Client: The target is a LexA family transcriptional regulator from Paenibacillus mucilaginosus, possibly one domain of it, and the binder is an antibody Fv. Residues are numbered sequentially along each chain shown.
Target sequence: MSGQDVHAAGTAPEEHEFVYVHQGDTLWEIASEYAPDEDIRDYIDEIKKLNGLKSSALQTGQKLLLP
Starting design, heavy then light chain: VH: QVQLVQSGAEVKKPGSSVKVSCKASGGSISKHAIGWVRQAPGQGLEWVGSVKLSRDTTNYARKFQGRVTITADKSSNIAYMELTSLRFEDTAVYYCAREPLYRPKKRNELSPDDMEVWGQGTTVTVSS VL: QSALTQPPSASGSPGQSVTISCTGTYNDVGRLEILSWYQQHAGKVPKLMIFEVSKRASGVPDRFSGSKSGNTASLTVSGLQAEDEADYYCSSYDFDDKTYVFGGGTKLTVL

Modelled complex:
Amino acid sequence: MSGQDVHAAGTAPEEHEFVYVHQGDTLWEIASEYAPDEDIRDYIDEIKKLNGLKSSALQTGQKLLLP
Amino acid sequence: QVQLVQSGAEVKKPGSSVKVSCKASGGSISKHAIGWVRQAPGQGLEWVGSVKLSRDTTNYARKFQGRVTITADKSSNIAYMELTSLRFEDTAVYYCAREPLYRPKKRNELSPDDMEVWGQGTTVTVSS
Amino acid sequence: QSALTQPPSASGSPGQSVTISCTGTYNDVGRLEILSWYQQHAGKVPKLMIFEVSKRASGVPDRFSGSKSGNTASLTVSGLQAEDEADYYCSSYDFDDKTYVFGGGTKLTVL
Repeated sequence: MSGQDVHAAGTAPEEHEFVYVHQGDTLWEIASEYAPDEDIRDYIDEIKKLNGLKSSALQTGQKLLLP
Repeated sequence: QVQLVQSGAEVKKPGSSVKVSCKASGGSISKHAIGWVRQAPGQGLEWVGSVKLSRDTTNYARKFQGRVTITADKSSNIAYMELTSLRFEDTAVYYCAREPLYRPKKRNELSPDDMEVWGQGTTVTVSS
Repeated sequence: QSALTQPPSASGSPGQSVTISCTGTYNDVGRLEILSWYQQHAGKVPKLMIFEVSKRASGVPDRFSGSKSGNTASLTVSGLQAEDEADYYCSSYDFDDKTYVFGGGTKLTVL
């Protein structure tokens, strides 16, 4: 069984789920898909804090931790 | 239904301060941001700043940074905007608004709690 | 003055369609991901018509539609009626500063 799940890091209590940024992805689009039932703007702020982002601009191939 | 009721009109001298209140009734604003928008006579809408009540965070338009303070009291459902060092060009109607919630893609329909609501406006006149 | 540019005026005859543009000049604001349109009749409180580019607010008729292409958002009012005569403002959210900005407004006249 080829067994790489690119989107899984593991389920340890202190680990976060993550995604890799694809060409053309925006923080809005990613947050819109994964946000819990809360304002997407708040989730974007949490993503930025968790990943140490200073800007909402993303780079293709970047690993983005999800809160 | 949520209604936003603002404090009454104010006449102020240059160099003084004004504090406008915005009380929500008929519903909670605890998950929302309360924004402030002003409109000078014959002019367009200008965003001043906001407070997110659940996170007690504020953001101000650069033009107002250093002169405006926006606060909220979750227990009373009241938001406030204070503008200091008033100038003649600060003469305007000041609106509060409960900003909409932008929910995840899995919701297709805007609920009443997600909807933007505006206060009636507060006229602030700065004159000598 | 504004990071969002609108034409100062627009006009149309009853039953026609009119499109009002809103063009962003900054990268984050120009993405227009949270772009709203407001209607304001003279002496009245602004009313949200469109949010998130193309979603109609509750109670807004479907003859109001929003779209975007590149850095330009458009509000289209079809089947123009006399009560559509008003000022129209776009607004957008800057995700870096967590601030809003309004366009300068467009006065729509129904001829």
Every structure and every verdict on binding discussed here is computed; none of it is a laboratory measurement. The first step makes one substitution in CDR-H3 of the starting design, heavy Glu99 to Tyr. How does it fare?

Consultant: It is less likely to bind, by the model, so the starting design remains the running best. Heavy Glu99 forms a salt bridge with the target's Arg41. Tyr99 cannot be placed reliably, so no new contact can be claimed for it. The likely reason is charge: Tyr has no negative charge to offer Arg41.

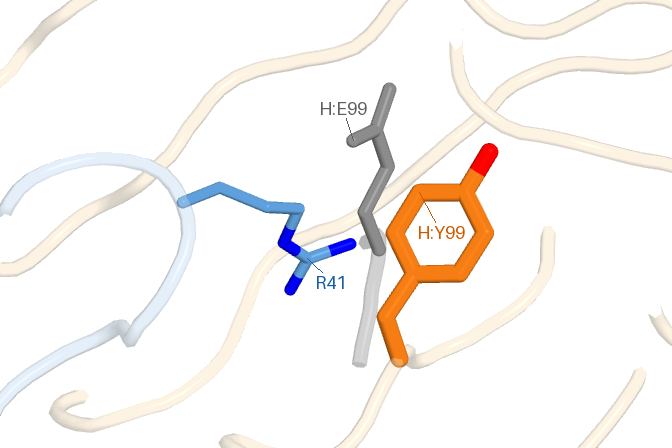
Close-up of heavy Glu99 to Tyr, with the old side chain in gray, the new one in orange and the target's Arg41 in blue. These views use one predicted model apiece and draw its polar contacts as dashes; the text follows the consensus of the predictions, so the two can differ.

Client: The next step combines three substitutions on the starting design: heavy Arg107 to Lys in CDR-H3, light Glu33 to Asp in CDR-L1 and light Phe95 to Leu in CDR-L3. What does the model say?

Consultant: Predicted binding is essentially unchanged, and the starting design stays in place. Heavy Arg107 makes only slight contact with the target's Asp37, and Lys107 has no lasting contact. Light Glu33 hydrogen-bonds to Thr26 and packs against Trp28 of the target; Asp33 instead sits near Glu29, another negative charge. Light Phe95 packs against the target's Trp28 and Ile44, while Leu95 packs against Ile44 and Ser56. Gains and losses may be cancelling, but the combination cannot show which substitution does what.

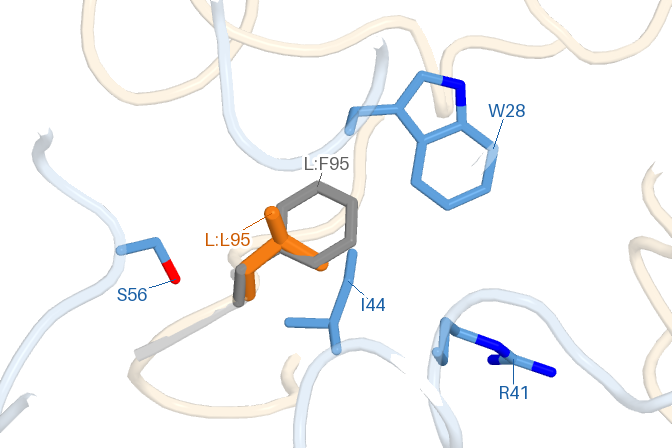
Close-up of light Phe95 to Leu, with the target's Trp28, Arg41, Ile44 and Ser56.

Client: Still on the starting design, take heavy Tyr102 to Arg and heavy Pro104 to Ile, both in CDR-H3, with light Asp96 to Leu in CDR-L3. Is that superior or inferior?

Consultant: It is inferior by the score, and none of the three is carried forward. Heavy Tyr102 packs against the target's Trp28, Ile40 and Arg41, with backbone hydrogen bonds to Asp39 and Ile40. Heavy Pro104 packs against Ala35 and Asp37. Light Asp96 pairs with Lys48 in a salt bridge and hydrogen-bonds to Ser56. None of the replacements is placed with confidence. One plausible contributor is that Leu96 has no charge to pair with Lys48, though the blame cannot be divided among the three.

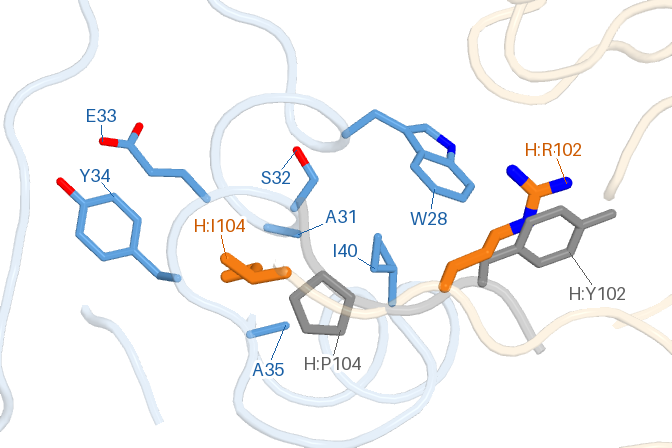
Close-up of heavy Tyr102 to Arg and heavy Pro104 to Ile, with target residues including Trp28, Ser32, Ala35 and Ile40.

Client: Now light Phe95 to Leu by itself, again on the starting design. What happens?

Consultant: This variant is expected to be a far stronger binder, and it becomes the running best. Leu95 keeps the packing on the target's Trp28 and Ile44 and adds Ser56, although the backbone hydrogen bond to Lys48 disappears. Elsewhere, heavy Arg55 gains a salt bridge with Asp45 and heavy Lys105 gains one with Glu33, while light Ile34 no longer packs on Arg41. A smaller hydrophobic side chain probably suits this patch better than Phe. The same substitution brought no gain in the earlier trio, which suggests that something in its company there was costly.

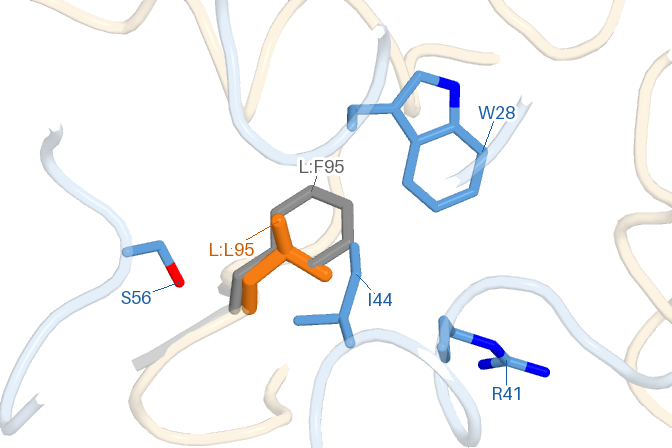
Close-up of light Phe95 to Leu as a single substitution, with the target's Trp28, Arg41, Ile44 and Ser56.

Client: With light Leu95 in the running best, the next step is heavy Arg103 to Ile in CDR-H3. What is the verdict?

Consultant: The substitution is predicted to be damaging, so heavy Arg103 stays. It forms a salt bridge with the target's Asp37; Ile103 packs against Glu38 instead. Other contacts go too: heavy Arg55 with Asp45, heavy Leu101 with Asp39, and a backbone hydrogen bond between heavy Lys105 and Ser32. The simplest inference is that an uncharged side chain is a poor match for this acidic stretch.

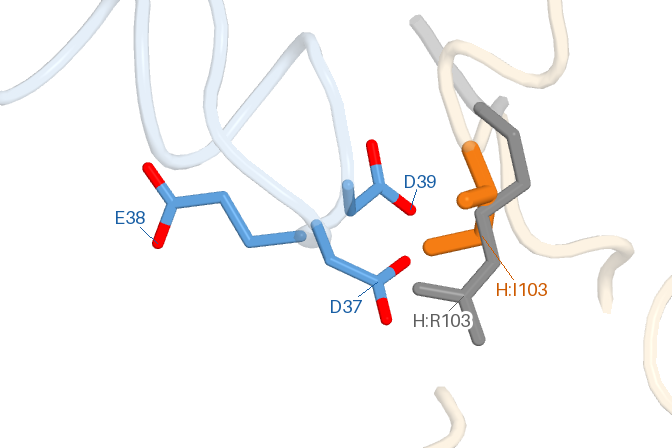
Close-up of heavy Arg103 to Ile, with the target's Asp37, Glu38 and Asp39.

Client: Next, heavy Tyr102 to Phe, alone, on the same running best. Does losing one hydroxyl matter?

Consultant: By the model, yes: the variant is less likely to bind, and Tyr102 is retained. Phe102 still packs against the target's Trp28, Ile40 and Arg41 and keeps the backbone hydrogen bond with Ile40. It loses both the packing and the backbone hydrogen bond to Asp39, and heavy Lys105 loses its salt bridge with Glu33. Phe keeps the aromatic ring but not the polar group, which may leave it less suited to the polar edge of this site.

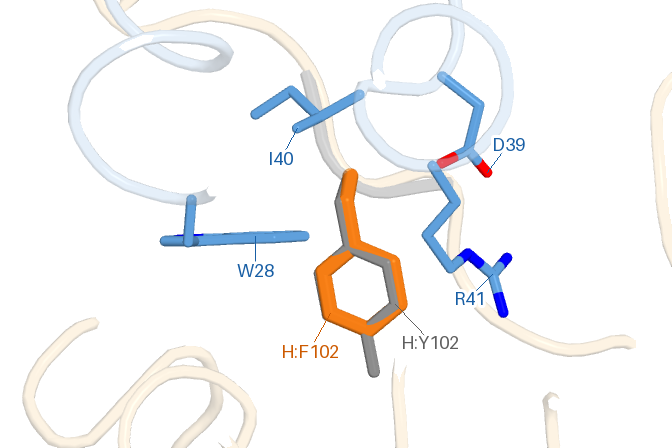
Close-up of heavy Tyr102 to Phe, with the target's Trp28, Asp39, Ile40 and Arg41.

Client: Two CDR-H3 substitutions come together now, heavy Pro100 to Gly and heavy Asn108 to Lys. What do they do to the running best?

Consultant: Predicted binding is improved, and both enter the running best. The contacts say little about why. Residue 100 makes a backbone hydrogen bond to the target's Arg41 as Pro and still does as Gly, while residue 108 has no lasting target contact before or after. Credit cannot be assigned to either one.

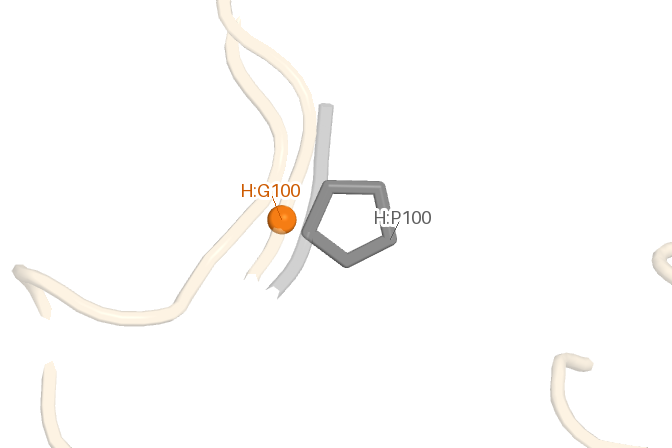
Close-up of heavy Pro100 to Gly, where no target residue is close enough to be drawn.

Client: On that new running best, pair heavy Leu101 to Pro in CDR-H3 with light Glu33 to Asp in CDR-L1. Where does that lead?

Consultant: It is expected to be a far weaker binder, and neither change is kept. Pro101 still packs against the target's Asp39, as Leu101 does. Light Asp33 keeps the hydrogen bond to Thr26 and the packing on Trp28, but loses packing on Thr26 and lies close to the like-charged Glu29. The heavy chain also loses contacts at Gly100, Arg103 and Pro104, despite some gains at heavy Arg55 and light Leu95. Rigid Pro may disturb the loop, but the pair leaves that unproven.

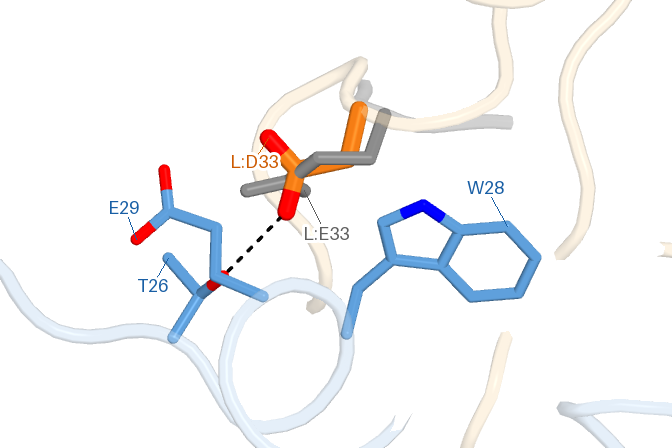
Close-up of light Glu33 to Asp, with the target's Thr26, Trp28 and Glu29.

Client: The following step has three substitutions: heavy Tyr102 to Phe again, light Glu33 to Ser, and light Glu52 to Pro in CDR-L2. How does the running best compare?

Consultant: The running best holds, because the triple variant is inferior by the score. Heavy Phe102 again loses the backbone hydrogen bond to the target's Asp39. Light Ser33 has no lasting contact, whereas Glu33 reaches Thr26 and Trp28. Light Pro52 still packs on Trp28 but gives up Glu52's hydrogen bond to it. Fewer polar contacts may explain the drop; Tyr102 to Phe was also unfavorable alone, but the shares of the other two remain unknown.

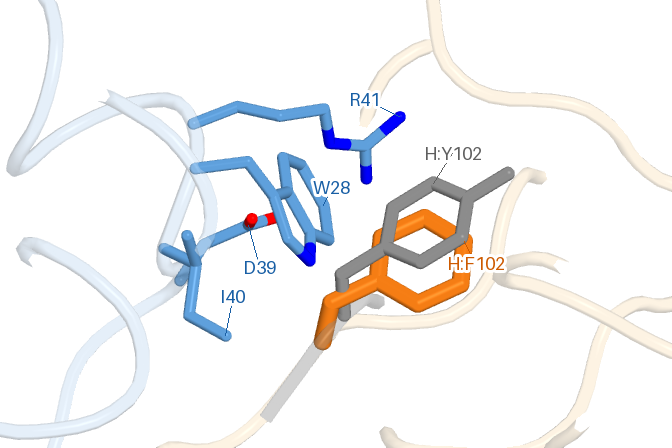
Close-up of heavy Tyr102 to Phe in the triple variant, with the target's Trp28, Asp39, Ile40 and Arg41.

Client: Another trio goes onto the unchanged running best: heavy Leu101 to Glu, heavy Arg103 to His and light Glu52 to Asp. What is predicted?

Consultant: Together they are predicted to be severely damaging, and all three are dropped. Heavy Leu101 packs against the target's Asp39. Heavy Arg103 forms a salt bridge with Asp37 and a hydrogen bond to that residue's backbone. Light Glu52 hydrogen-bonds to and packs on Trp28. No replacement has a dependable position. An acidic Glu101 near Asp39 is a plausible source of repulsion, but the three effects are not separated.

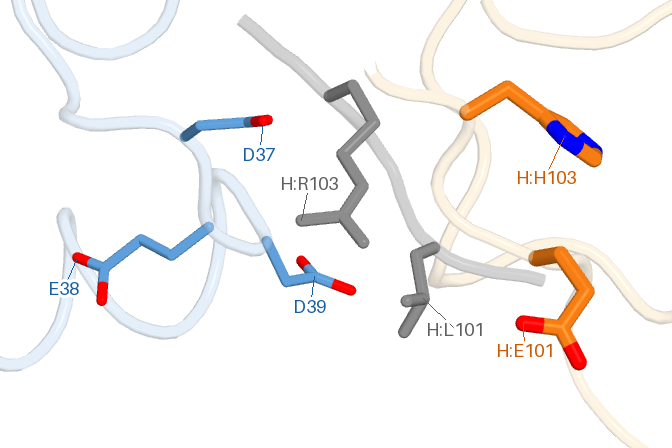
Close-up of heavy Leu101 to Glu and heavy Arg103 to His, laid onto the earlier design's pose, with the target's Asp37, Glu38 and Asp39.

Client: What about heavy Pro104 to Ser in CDR-H3 together with light Tyr100 to Val in CDR-L3?

Consultant: This pair is far less likely to bind, by the model, so the running best does not move. Heavy Ser104 gains a side-chain hydrogen bond to the backbone of the target's Ala35 and still packs there, but loses packing on Asp37. Light Tyr100 hydrogen-bonds to Arg41; Val100 has no lasting contact. Val cannot make a side-chain hydrogen bond, which may contribute, though the pair does not reveal which loss matters more.

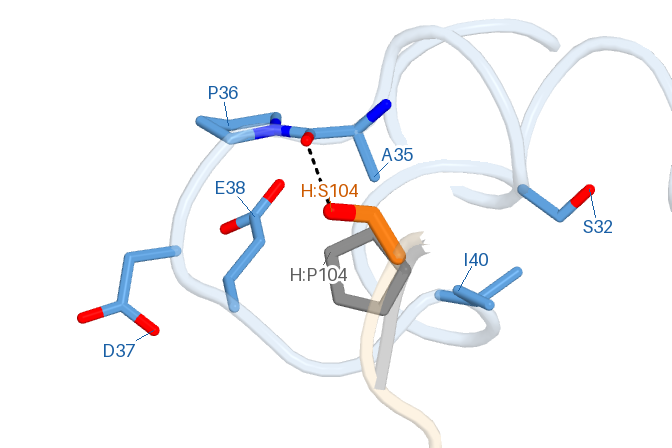
Close-up of heavy Pro104 to Ser, with target residues including Ser32, Ala35, Pro36 and Asp37.

Client: Next come heavy Arg107 to Met in CDR-H3 and light Leu95 to Ile in CDR-L3. Is this pair tolerated?

Consultant: No, predicted binding is sharply reduced, and both original residues stay. In the running best, heavy Arg107 packs against the target's Asp37 and forms a salt bridge with it; Met107 hardly makes contact. Light Leu95 packs against Trp28, Ile44 and Ser56, but Ile95 retains only Ser56. The whole binding pose also shifts, so individual contacts are hard to compare. Met's lack of charge opposite Asp37 is one likely factor; the cost of Ile95 is not isolated.

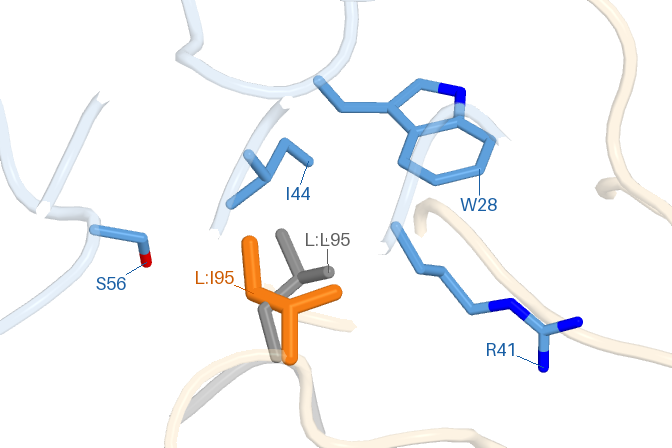
Close-up of light Leu95 to Ile, with the target's Trp28, Arg41, Ile44 and Ser56.

Client: Three more substitutions: heavy Gly100 to Ile and heavy Leu101 to Ile in CDR-H3, and light Ile34 to Gly in CDR-L1. What is their combined effect?

Consultant: The combination is predicted to be advantageous, and all three join the running best. Heavy Ile100 keeps the backbone hydrogen bond to the target's Arg41, and heavy Ile101 keeps the packing on Asp39. Light Gly34 gives up most of Ile34's contact with Trp28. Nearby, light Tyr93 now packs on Trp28, and the backbone of light Leu95 hydrogen-bonds to Lys48. Removing the side chain at light 34 may make room for that rearrangement, but the gain belongs to the trio as a whole.

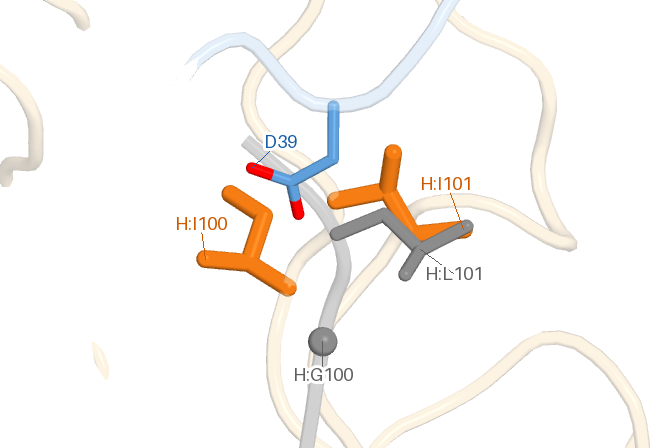
Close-up of heavy Gly100 to Ile and heavy Leu101 to Ile, with the target's Asp39.

Client: With those in place, try light Arg31 to Asp in CDR-L1. Does reversing the charge matter?

Consultant: Hardly: the substitution is predicted to be tolerated, with no real change, and Arg31 stays in the running best. Arg31 hydrogen-bonds to the target's Ser56; Asp31 has no lasting contact, and light Tyr93 stops packing on Trp28. The lost contacts would suggest a penalty, so they do not explain the even result.

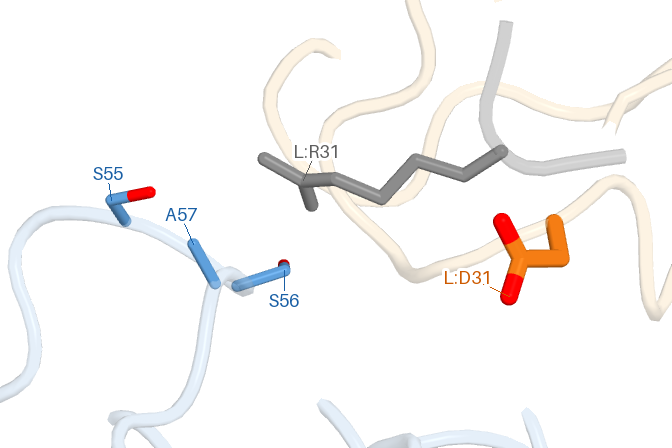
Close-up of light Arg31 to Asp, with the target's Ser55, Ser56 and Ala57.

Client: And heavy Ser111 to Asp in CDR-H3?

Consultant: Predicted binding is about the same, so the running best keeps Ser111. Neither Ser nor Asp has a lasting contact with the target at this position. That distance probably accounts for the indifference.

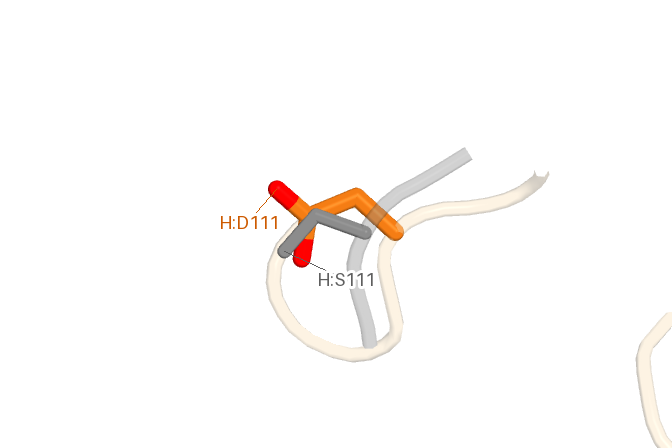
Close-up of heavy Ser111 to Asp, where no target residue is close enough to be drawn.

Client: Now heavy Tyr102 to Arg, alone, on the running best. How does it compare?

Consultant: It is expected to be a much weaker binder, and Tyr102 remains. Arg102 keeps the packing on the target's Trp28, Asp39 and Ile40 and both backbone hydrogen bonds, but loses the packing on Arg41. Instead, its positive charge lies close to Arg41's. Heavy Lys106 also stops packing on Pro36. Repulsion between like charges is the likeliest explanation.

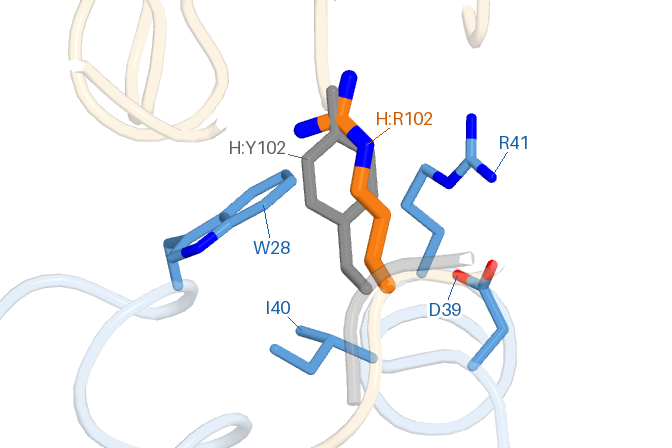
Close-up of heavy Tyr102 to Arg, with the target's Trp28, Asp39, Ile40 and Arg41.

Client: Which design stands at the end?

Consultant: The overall best is the one with heavy Ile100, Ile101 and Lys108 and light Gly34 and Leu95. It is predicted to be a far stronger binder than the starting design.
Best design, heavy then light chain: VH: QVQLVQSGAEVKKPGSSVKVSCKASGGSISKHAIGWVRQAPGQGLEWVGSVKLSRDTTNYARKFQGRVTITADKSSNIAYMELTSLRFEDTAVYYCAREIIYRPKKRKELSPDDMEVWGQGTTVTVSS VL: QSALTQPPSASGSPGQSVTISCTGTYNDVGRLEGLSWYQQHAGKVPKLMIFEVSKRASGVPDRFSGSKSGNTASLTVSGLQAEDEADYYCSSYDLDDKTYVFGGGTKLTVL

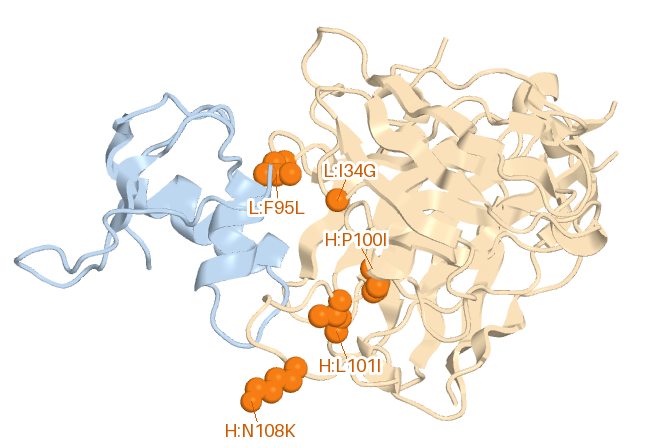
The whole final complex, with the target in pale blue, the binder in pale orange and the side chains that differ from the start as orange spheres.

Client: What, then, does this target want from a binder?

Consultant: The predictions favor a hydrophobic and aromatic center ringed by matched charges. At heavy 102, they favor Tyr against the target's Trp28, Ile40 and Arg41: Phe is inferior and Arg far worse, each when tested alone. At light 95, Leu is strongly preferred to Phe; Ile looks unfavorable, but only in a pair.

Around the center, charge should oppose charge. Heavy Glu99 suits Arg41, and heavy Arg103 suits Asp37; single substitutions support both. Heavy Arg107 also faces Asp37, and light Asp96 faces Lys48, though their replacements were tested only in company. Heavy Lys52 and Arg55 and light Lys98 pair with target acids in the final model, but no substitution tests them.

Heavy 101 appears to accept Ile beside Asp39, while variants containing Pro or Glu there do badly. Heavy Pro104 and light Glu33, Glu52 and Tyr100 are sensibly kept, with less certainty, since their changes always came in combinations. The gains involving heavy 100 and 108 and light 34 are likewise shared. Light 31 and heavy 111 seem more permissive, each on the evidence of one substitution to Asp.

What to avoid is a positive side chain at heavy 102 beside Arg41, uncharged replacements for the proven charge partners, and, more tentatively, added acid near Asp39 or Glu29.